User: The target is BMA-MXL-2, isoform b, from Chromadorea, and the binder is a 75-residue minibinder. What kind of protein is the target, and where does the binder sit?
Target sequence: MSSNSSPETRGGSRDSKNSPDSTDRKKATHLRCERQRREAINIGYQELKELLPSSFSPIGCKTTNAAILFRAADYLNQLKKEEENLNETLSQLAAQVSALELIAKQYENMAVNSCTSNKSSIQCQIIQAFLDSCFASFRRQVNVSSLQSVIETLLPWVEIVDYDKISRDTLDAVYKC
Starting binder sequence: MSEKEELAEELEEVEGELLRRLERADSPQSVLKAAVSLFAFPMLTAYVFRMIERGEFTPEDREVVRRALREFRRG

Co-folded model of the target and the binder:
Amino acid sequence: MSSNSSPETRGGSRDSKNSPDSTDRKKATHLRCERQRREAINIGYQELKELLPSSFSPIGCKTTNAAILFRAADYLNQLKKEEENLNETLSQLAAQVSALELIAKQYENMAVNSCTSNKSSIQCQIIQAFLDSCFASFRRQVNVSSLQSVIETLLPWVEIVDYDKISRDTLDAVYKC
Amino acid sequence: MSEKEELAEELEEVEGELLRRLERADSPQSVLKAAVSLFAFPMLTAYVFRMIERGEFTPEDREVVRRALREFRRG
């Protein structure tokens, strides 16, 4: 029965505000809505509190809901920082993989060209063993996460690499029977 | 001449110098240092060209590379 929405009744009911009973009903409805709102807010605070780590140090003034909000804000900032650090680490690792893949392709092309000649088999073995030993040392000591880190670690690596170890590892790899 | 071609020429000049050091080396230490330098230099160049291919190579990066090239020439 909505066809006769004559403006004589606002809200569509005769329990309008024309009597003291209608004022009491408005007040009772307001109080019920307010309780429901407060209850939902308190449930939200409890759920947030349960998500927070329990290891936090004591807070001096212990207003439960305000303290929960401050702890949640701190924890979210902490998680944002952790996410940023992980993303940076992922980006650095991706750069390292890409650089090493390109370098590996260049040395694979060198090895394929050498290995197609049977007359240079021992020379190819020596070159491959030398490159393998250098690469093993390079992977441990050179940081390829950025151009700056490559330059800052590669140049010193050339000066301080253990030449005796590389020579021994190369000879061991070629002459190990 | 483009910036990429100019950089490629600078890299080839340094590689050539490192090869000449290997040819001139007359002690075990100098031979091994020259060989390790010839291993190390392509890794720098591969990294630089990867940055260029990805559009990530800046004028600041070029100055960093020029400093590194001077260090390779010094050694």
């Amino acid at each position: 029965m909505s066809s006769n929405s004559s403006p004589e009744t606002r809200g569509g009911s005769r329990d309008s505000k024309n009597s003291p009973d209608s004022t009491d009903r408005k007040k009772a409805t307001h109080l019920r809505c307010e309780r429901q709102r407060r209850e939902a807010i308190n449930i939200g605070y409890q759920e947030l509190k349960e998500l927070l780590p329990s290891s936090f140090s004591p807070i001096g003034c212990k207003t439960t809901n305000a303290a929960i909000l401050f702890r949640a804000a701190d924890y979210l900032n902490q998680l944002k920082k952790e996410e940023e650090n992980l993303n940076e680490t992922l980006s650095q690792l991706a750069a390292q993989v890409s650089a090493l893949e390109l370098i590996a392709k260049q040395y694979e092309n060198m090895a394929v060209n050498s290995c197609t000649s049977n007359k240079s088999s021992i020379q190819c073995q020596i070159i491959q063993a030398f490159l393998d030993s250098c690469f093993a040392s390079f992977r441990r000591q050179v940081n390829v996460s950025s151009l700056q880190s490559v330059i800052e670690t590669l140049l010193p690596w050339v000066e301080i690499v253990d030449y005796d170890k590389i020579s021994r590892d190369t000879l061991d790899a070629v002459y190990k029977c | 001449m483009s910036e990429k071609e100019e950089l490629a020429e600078e890299l080839e000049e340094v590689e050539g110098e490192l090869l000449r050091r290997l040819e001139r080396a007359d002690s075990p230490q100098s031979v091994l240092k020259a060989a390790v330098s010839l291993f190390a230099f392509p890794m720098l160049t591969a990294y630089v060209f990867r940055m260029i291919e990805r559009g990530e190579f800046t004028p600041e990066d070029r100055e960093v590379v020029r400093r590194a090239l001077r260090e390779f020439r010094r050694g």

Advisor: By its name and sequence it is a Max-like helix-loop-helix protein, and the chain shown may be only one domain of it. The site is mostly greasy and helical: Phe130, Leu131, Phe135 and Phe138, then Leu147, Ile151, Leu154, Leu155 and Trp157, with Glu159 and Tyr163 at one end. The loop at Val144 to Ser146 adds exposed backbone. The binder covers it with its second and third helices. All of this is computed: structures and outcomes alike are a model's predictions, judged at the interface, and nothing has been measured.

User: Take the starting design as the reference. Ala35 is on the binder's second helix and Phe57 is in a loop. Would Ala35Val/Phe57Tyr be expected to raise or lower binding?

Advisor: Lower it, most likely. In the reference, Ala35 rests against the target's Phe130, and Phe57 only grazes Leu147. The model settles on no reliable pose for the mutant, so its new contacts can't be read. Extra bulk at 35 may crowd Phe130, but the two replacements are not separated. The reference stays as it was.

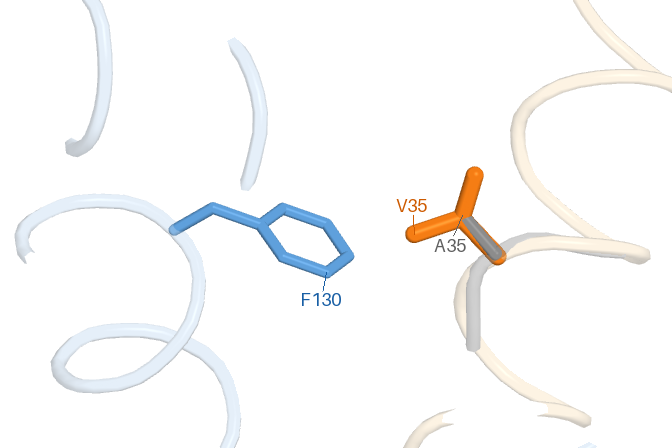
Ala35Val laid onto the earlier design's pose, near the target's Phe130; the old side chain is gray, the new one orange and the target blue. Here and below, any dashes link polar atoms that lie close in one sampled model; the description keeps to bonds found in a majority of the models.

User: Gln29, also on the second helix, has no steady contact with the target. In the model, does Gln29Arg tighten or loosen the complex?

Advisor: Neither; the modelled complex scores about the same. Arg29 does reach the target's Tyr163, but elsewhere the binder's Val36 loses Val161 and Val64 loses Leu147. The gain and the losses may offset each other. The replacement is not carried forward.

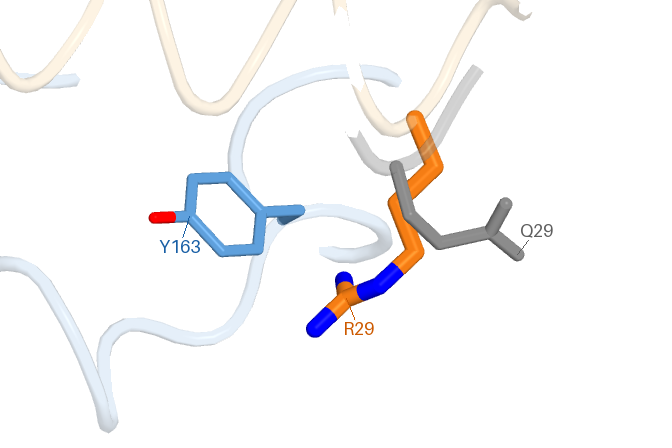
Gln29Arg, with the old binder laid onto the new pose, beside the target's Tyr163.

User: What happens to binding in the Phe39Glu/Pro42Ala mutant? Both positions are on the second helix.

Advisor: It likely goes down. Phe39 sits among the target's Leu131, Cys134, Phe135, Phe138 and Trp157, while Pro42 just brushes Gln106. The mutant has no dependable pose to read. A negative charge is probably a poor match for so greasy a pocket, though Pro42Ala came along and its share is unknown. The reference is kept.

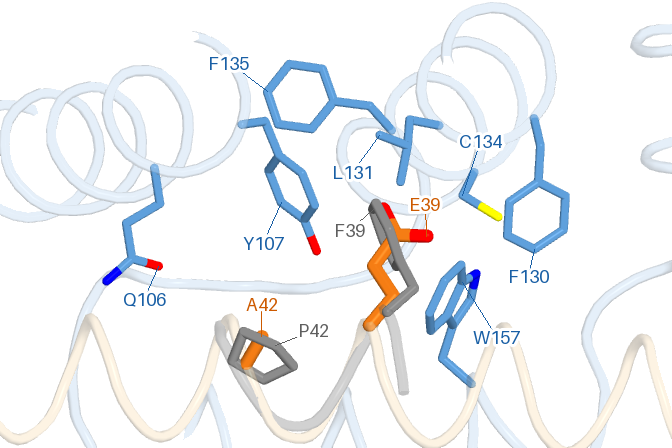
Phe39Glu and Pro42Ala laid onto the earlier design's pose, with target residues including Gln106, Leu131, Phe135 and Trp157.

User: Met43 lies one turn further along that helix. Would Met43Leu be expected to raise or lower binding?

Advisor: Lower it, most likely. Met43 packs against the target's Ile103 and Phe138, and the model loses its confident placement once leucine is there. Both side chains are hydrophobic, so polarity doesn't explain the drop; the difference in shape may. Methionine stays.

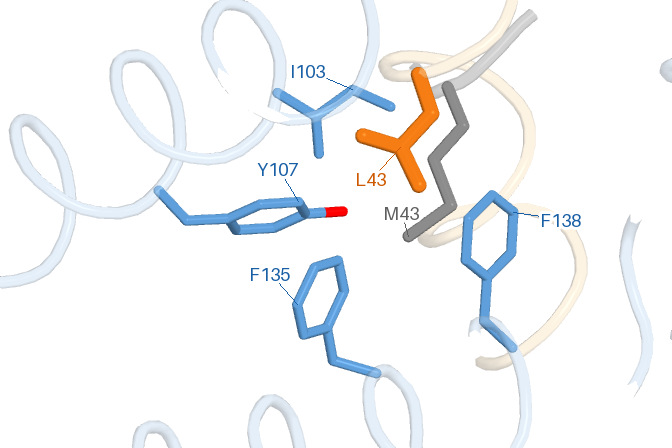
Met43Leu laid onto the earlier design's pose, near the target's Ile103, Tyr107, Phe135 and Phe138.

User: Val31 is on the second helix without a steady target contact. Does Val31Ala tighten or loosen the modelled complex?

Advisor: It tightens the complex, by prediction. Yet Ala31 has no steady target contact either, so the contacts don't explain the gain. The replacement is carried forward, and the reference now has Ala31.

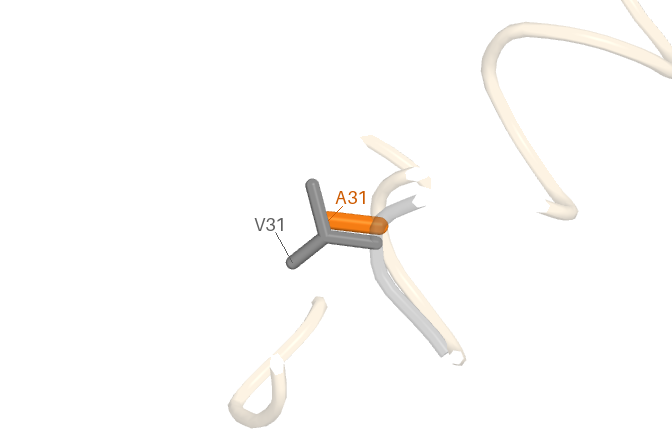
Val31Ala, with no target residue close enough to be drawn.

User: Now the third helix, where Glu71 lies against the target's Leu155. What happens to binding in the Glu71Thr mutant?

Advisor: It likely goes down. Thr71 still packs against Leu155, so the listed contact survives and gives no reason for the loss. Glu71 remains in the reference.

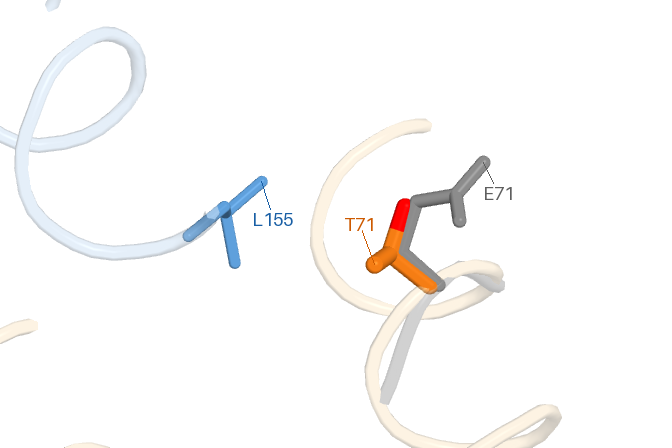
Glu71Thr, with the old binder laid onto the new pose, beside the target's Leu155.

User: Val64 is on the same helix, touching the target's Ile151. Would Val64Glu be expected to raise or lower binding?

Advisor: Raise it, most likely. Glu64 makes only light contact with Gln148 and Ile151, while the binder's Phe39 gains Leu131. A charged side chain may suit this spot because polar Gln148 is beside it. The reference now carries Ala31 and Glu64.

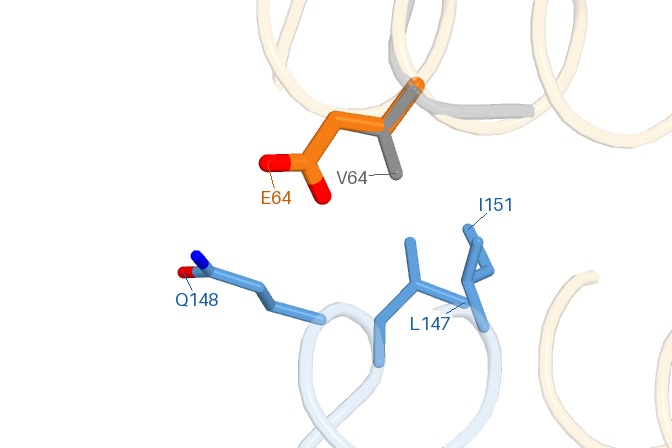
Val64Glu, with the old binder laid onto the new pose, near the target's Leu147, Gln148 and Ile151.

User: Does Tyr47Trp/Glu64Ala tighten or loosen the modelled complex? Tyr47 is on the second helix.

Advisor: It loosens the complex, and by a large margin. Tyr47 hydrogen-bonds to the target's backbone at Val144 and Ser146 and packs on Ala99, Ser146, Leu147 and Val150. Trp47 keeps much of the packing but loses those hydrogen bonds and Ala99. Ala64 barely meets Ile151, and Pro42 loses Gln106. The missing hydrogen bonds may matter, but the two replacements can't be told apart. Neither is kept.

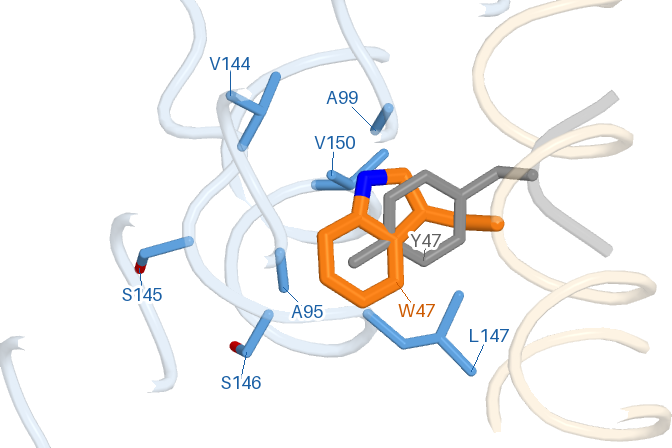
Tyr47Trp near the target's Ala99, Val144, Ser146, Leu147 and Val150.

User: What happens to binding in the Ala35Gly/Glu71Thr mutant?

Advisor: It likely goes up. Gly35 touches Phe130 only lightly, and Thr71 keeps Leu155. Elsewhere Met43 gains Met110, Ala46 gains Gln106 and Tyr47 gains Leu102. The smaller residue at 35 may let the helix settle better. Glu71Thr alone was predicted to hurt in an earlier reference, so the benefit can't be assigned to either replacement. Both are carried forward.

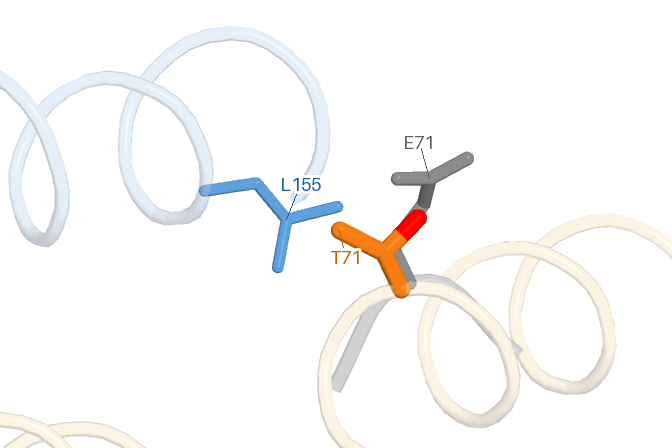
Glu71Thr beside the target's Leu155.

User: Lys33 on the second helix faces the target's Glu159, and Asp61 on the third packs on Leu147. Would Lys33Glu/Asp61Tyr be expected to raise or lower binding?

Advisor: Lower it, most likely, and strongly. Lys33 forms a salt bridge with Glu159 and packs on Val158 and Tyr163. Glu33 would set like charges against each other, a plausible cause, though Asp61Tyr may contribute. No trustworthy pose remains to show the new contacts. The reference is unchanged.

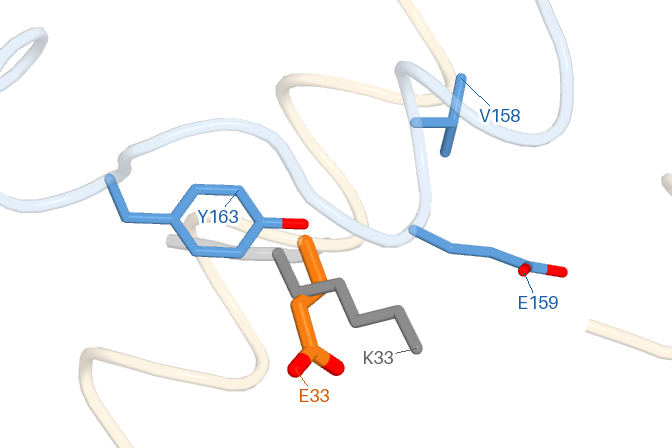
Lys33Glu near the target's Val158, Glu159 and Tyr163.

User: Back to the loop. Does Phe57Ala tighten or loosen the modelled complex?

Advisor: It loosens the complex. Phe57 had only a slight touch on Leu147, and Ala57 has no steady contact. Leu32 gains Phe130 and Leu44 packs on Ile151, but Phe39 and Pro42 both lose Met110, and Met43 loses Gln106. Losing a large hydrophobic side chain may cost more than its own small contact suggests. Phe57 stays.

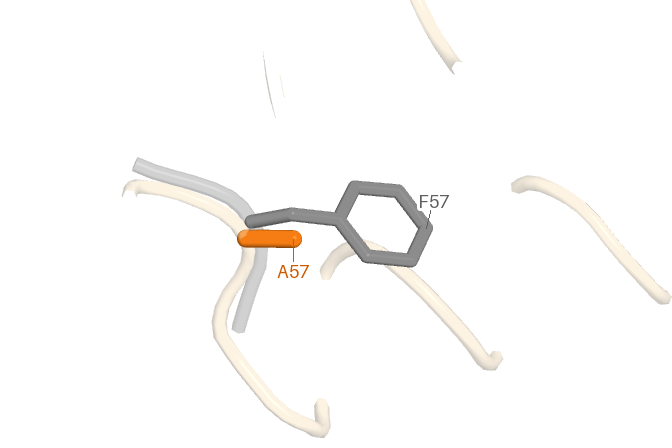
Phe57Ala, with the old binder laid onto the new pose and no target residue close enough to be drawn.

User: What happens to binding in the Leu44Ala mutant, on the second helix?

Advisor: It likely goes down, a long way. Leu44 lightly touches the target's Leu147, Val150, Ile151 and Leu154; Ala44 reaches only Leu154. Tyr47 gains Val144 but gives up Leu102. The shorter side chain probably leaves this greasy patch poorly covered. Leucine is kept.

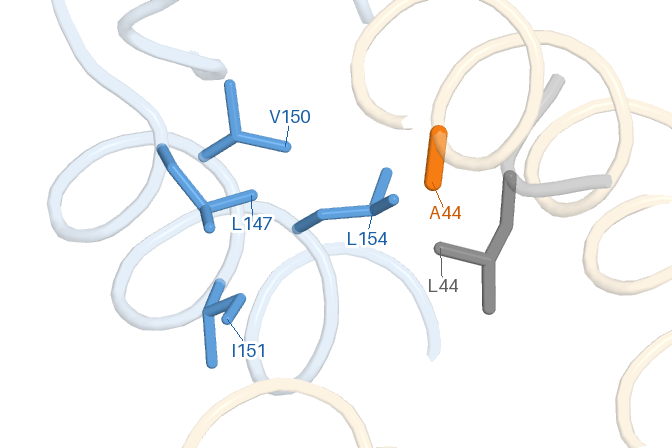
Leu44Ala near the target's Leu147, Val150, Ile151 and Leu154.

User: Val48, nearby on that helix, makes slight contact with the target's Leu147. Would Val48Arg be expected to raise or lower binding?

Advisor: Lower it, most likely, and by a wide margin. The model no longer places the binder with confidence, so any contacts of Arg48 are unknown. A long, charged side chain is likely a poor partner for Leu147. Val48 stays in the reference.

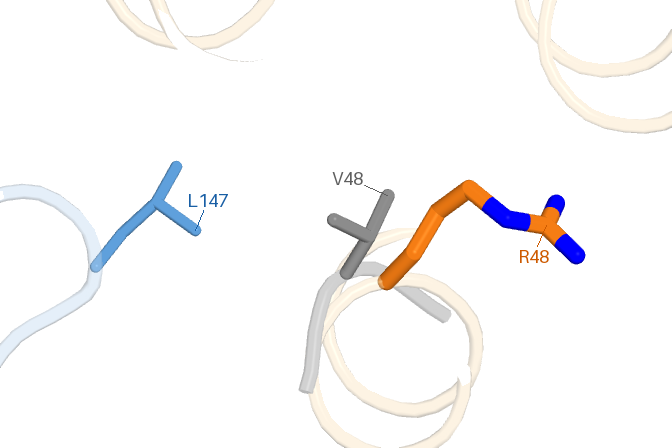
Val48Arg laid onto the earlier design's pose, near the target's Leu147.

User: Does Val36Trp/Phe72Leu tighten or loosen the modelled complex? Val36 is on the second helix, Phe72 on the third.

Advisor: It loosens the complex severely. Val36 packs among the target's Phe130, Trp157, Val158 and Tyr163, and Phe72 packs on Leu155. The mutant yields no pose worth reading. Tryptophan may be too large for the space valine fills, but the pair leaves each replacement's share open. Neither is adopted.

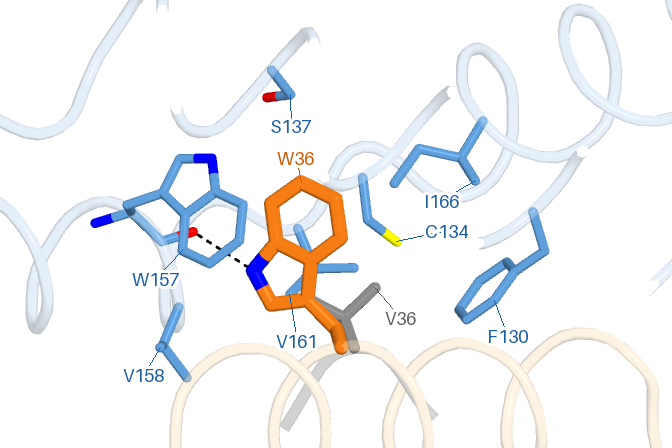
Val36Trp near the target's Phe130, Trp157, Val158 and Ile166.

User: What happens to binding in the Gly35Ile/Val48Tyr mutant?

Advisor: It likely goes down, again by a lot. Gly35 and Val48 each touch the target lightly, at Phe130 and Leu147, and the model can't place their bulkier successors reliably. Crowding is a reasonable guess, without saying at which position. The reference keeps Gly35 and Val48.

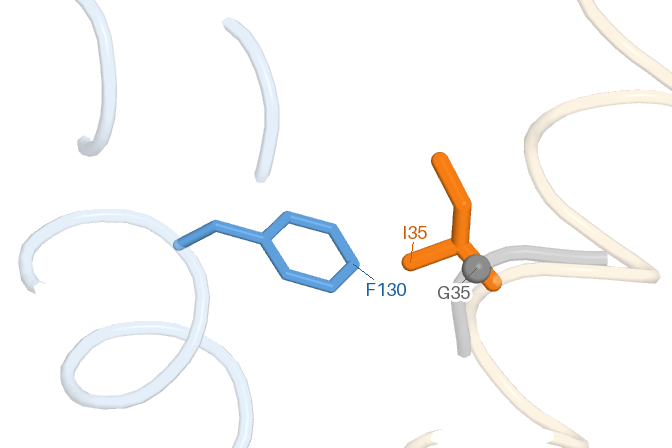
Gly35Ile laid onto the earlier design's pose, near the target's Phe130.

User: Would Gln29Arg/Pro42Val be expected to raise or lower binding?

Advisor: Raise it, most likely. Arg29 packs on Tyr163, whereas Val42 loses Pro42's contacts with Gln106 and Met110. The pose shifts: Leu32 gains Ser167 and Tyr47 gains Val144, while Phe39 loses Met110 and Met43 loses Gln106 and Tyr107. Gln29Arg alone was neutral in an earlier reference, so the gain may come from Pro42Val, the pairing or the changed background. Both replacements are carried forward.

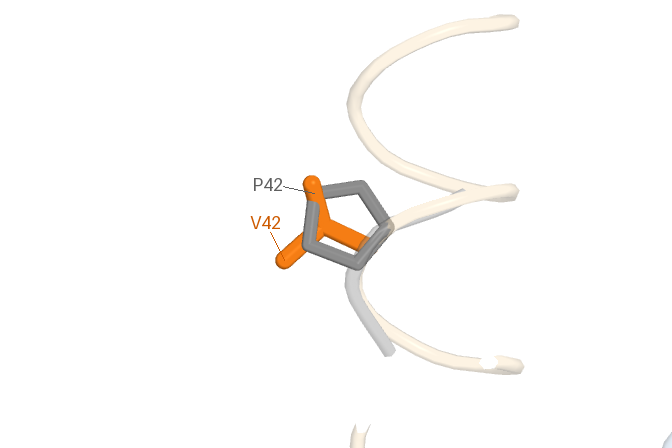
Pro42Val, with the old binder laid onto the new pose and no target residue close enough to be drawn.

User: Which design is best overall?

Advisor: This last reference, predicted to be far better than the start. It combines Gln29Arg, Val31Ala, Ala35Gly, Pro42Val, Val64Glu and Glu71Thr, and its modelled interface is confident.
Final binder sequence: MSEKEELAEELEEVEGELLRRLERADSPRSALKAGVSLFAFVMLTAYVFRMIERGEFTPEDREEVRRALRTFRRG

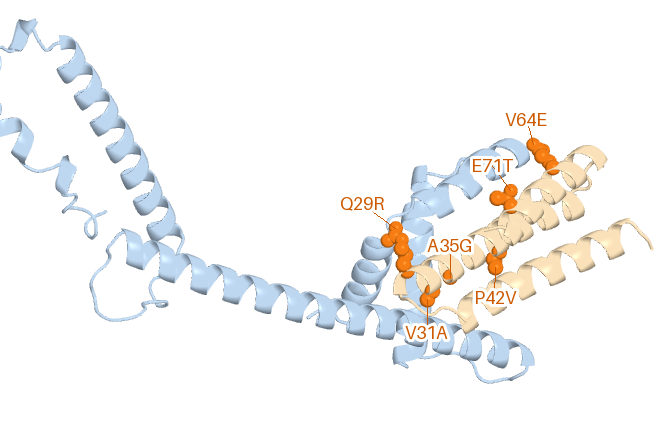
The whole final complex, target pale blue and binder pale orange, with the side chains that differ from the start as orange spheres.

User: So what does this target want from a binder?

Advisor: The predictions favor a greasy second helix with a few well-placed polar groups. Phe39 fills the pocket around Phe135 and Trp157, and Met43 and Leu44 extend that surface; leucine at 43 and alanine at 44 each did worse alone. Lys33 pairs with Glu159, so a negative charge there looks unwise. Tyr47 packs and hydrogen-bonds to the loop backbone, and is best kept.

Position 35 seems to want a small residue: valine and isoleucine appeared in losing pairs, glycine in a winning one. Position 48 favors valine over arginine, with tyrosine doubtful. Phe57 is worth keeping despite its slight contact, as are Val36 and Phe72, though those two were only tested together. On the third helix, glutamate suits position 64, while threonine at 71 helped only alongside Gly35. Ala31 is favored for reasons the contacts don't show, and Arg29 and Val42 are supported as a pair. Above all, avoid charge in the greasy pocket and added bulk where the helix lies close to the target.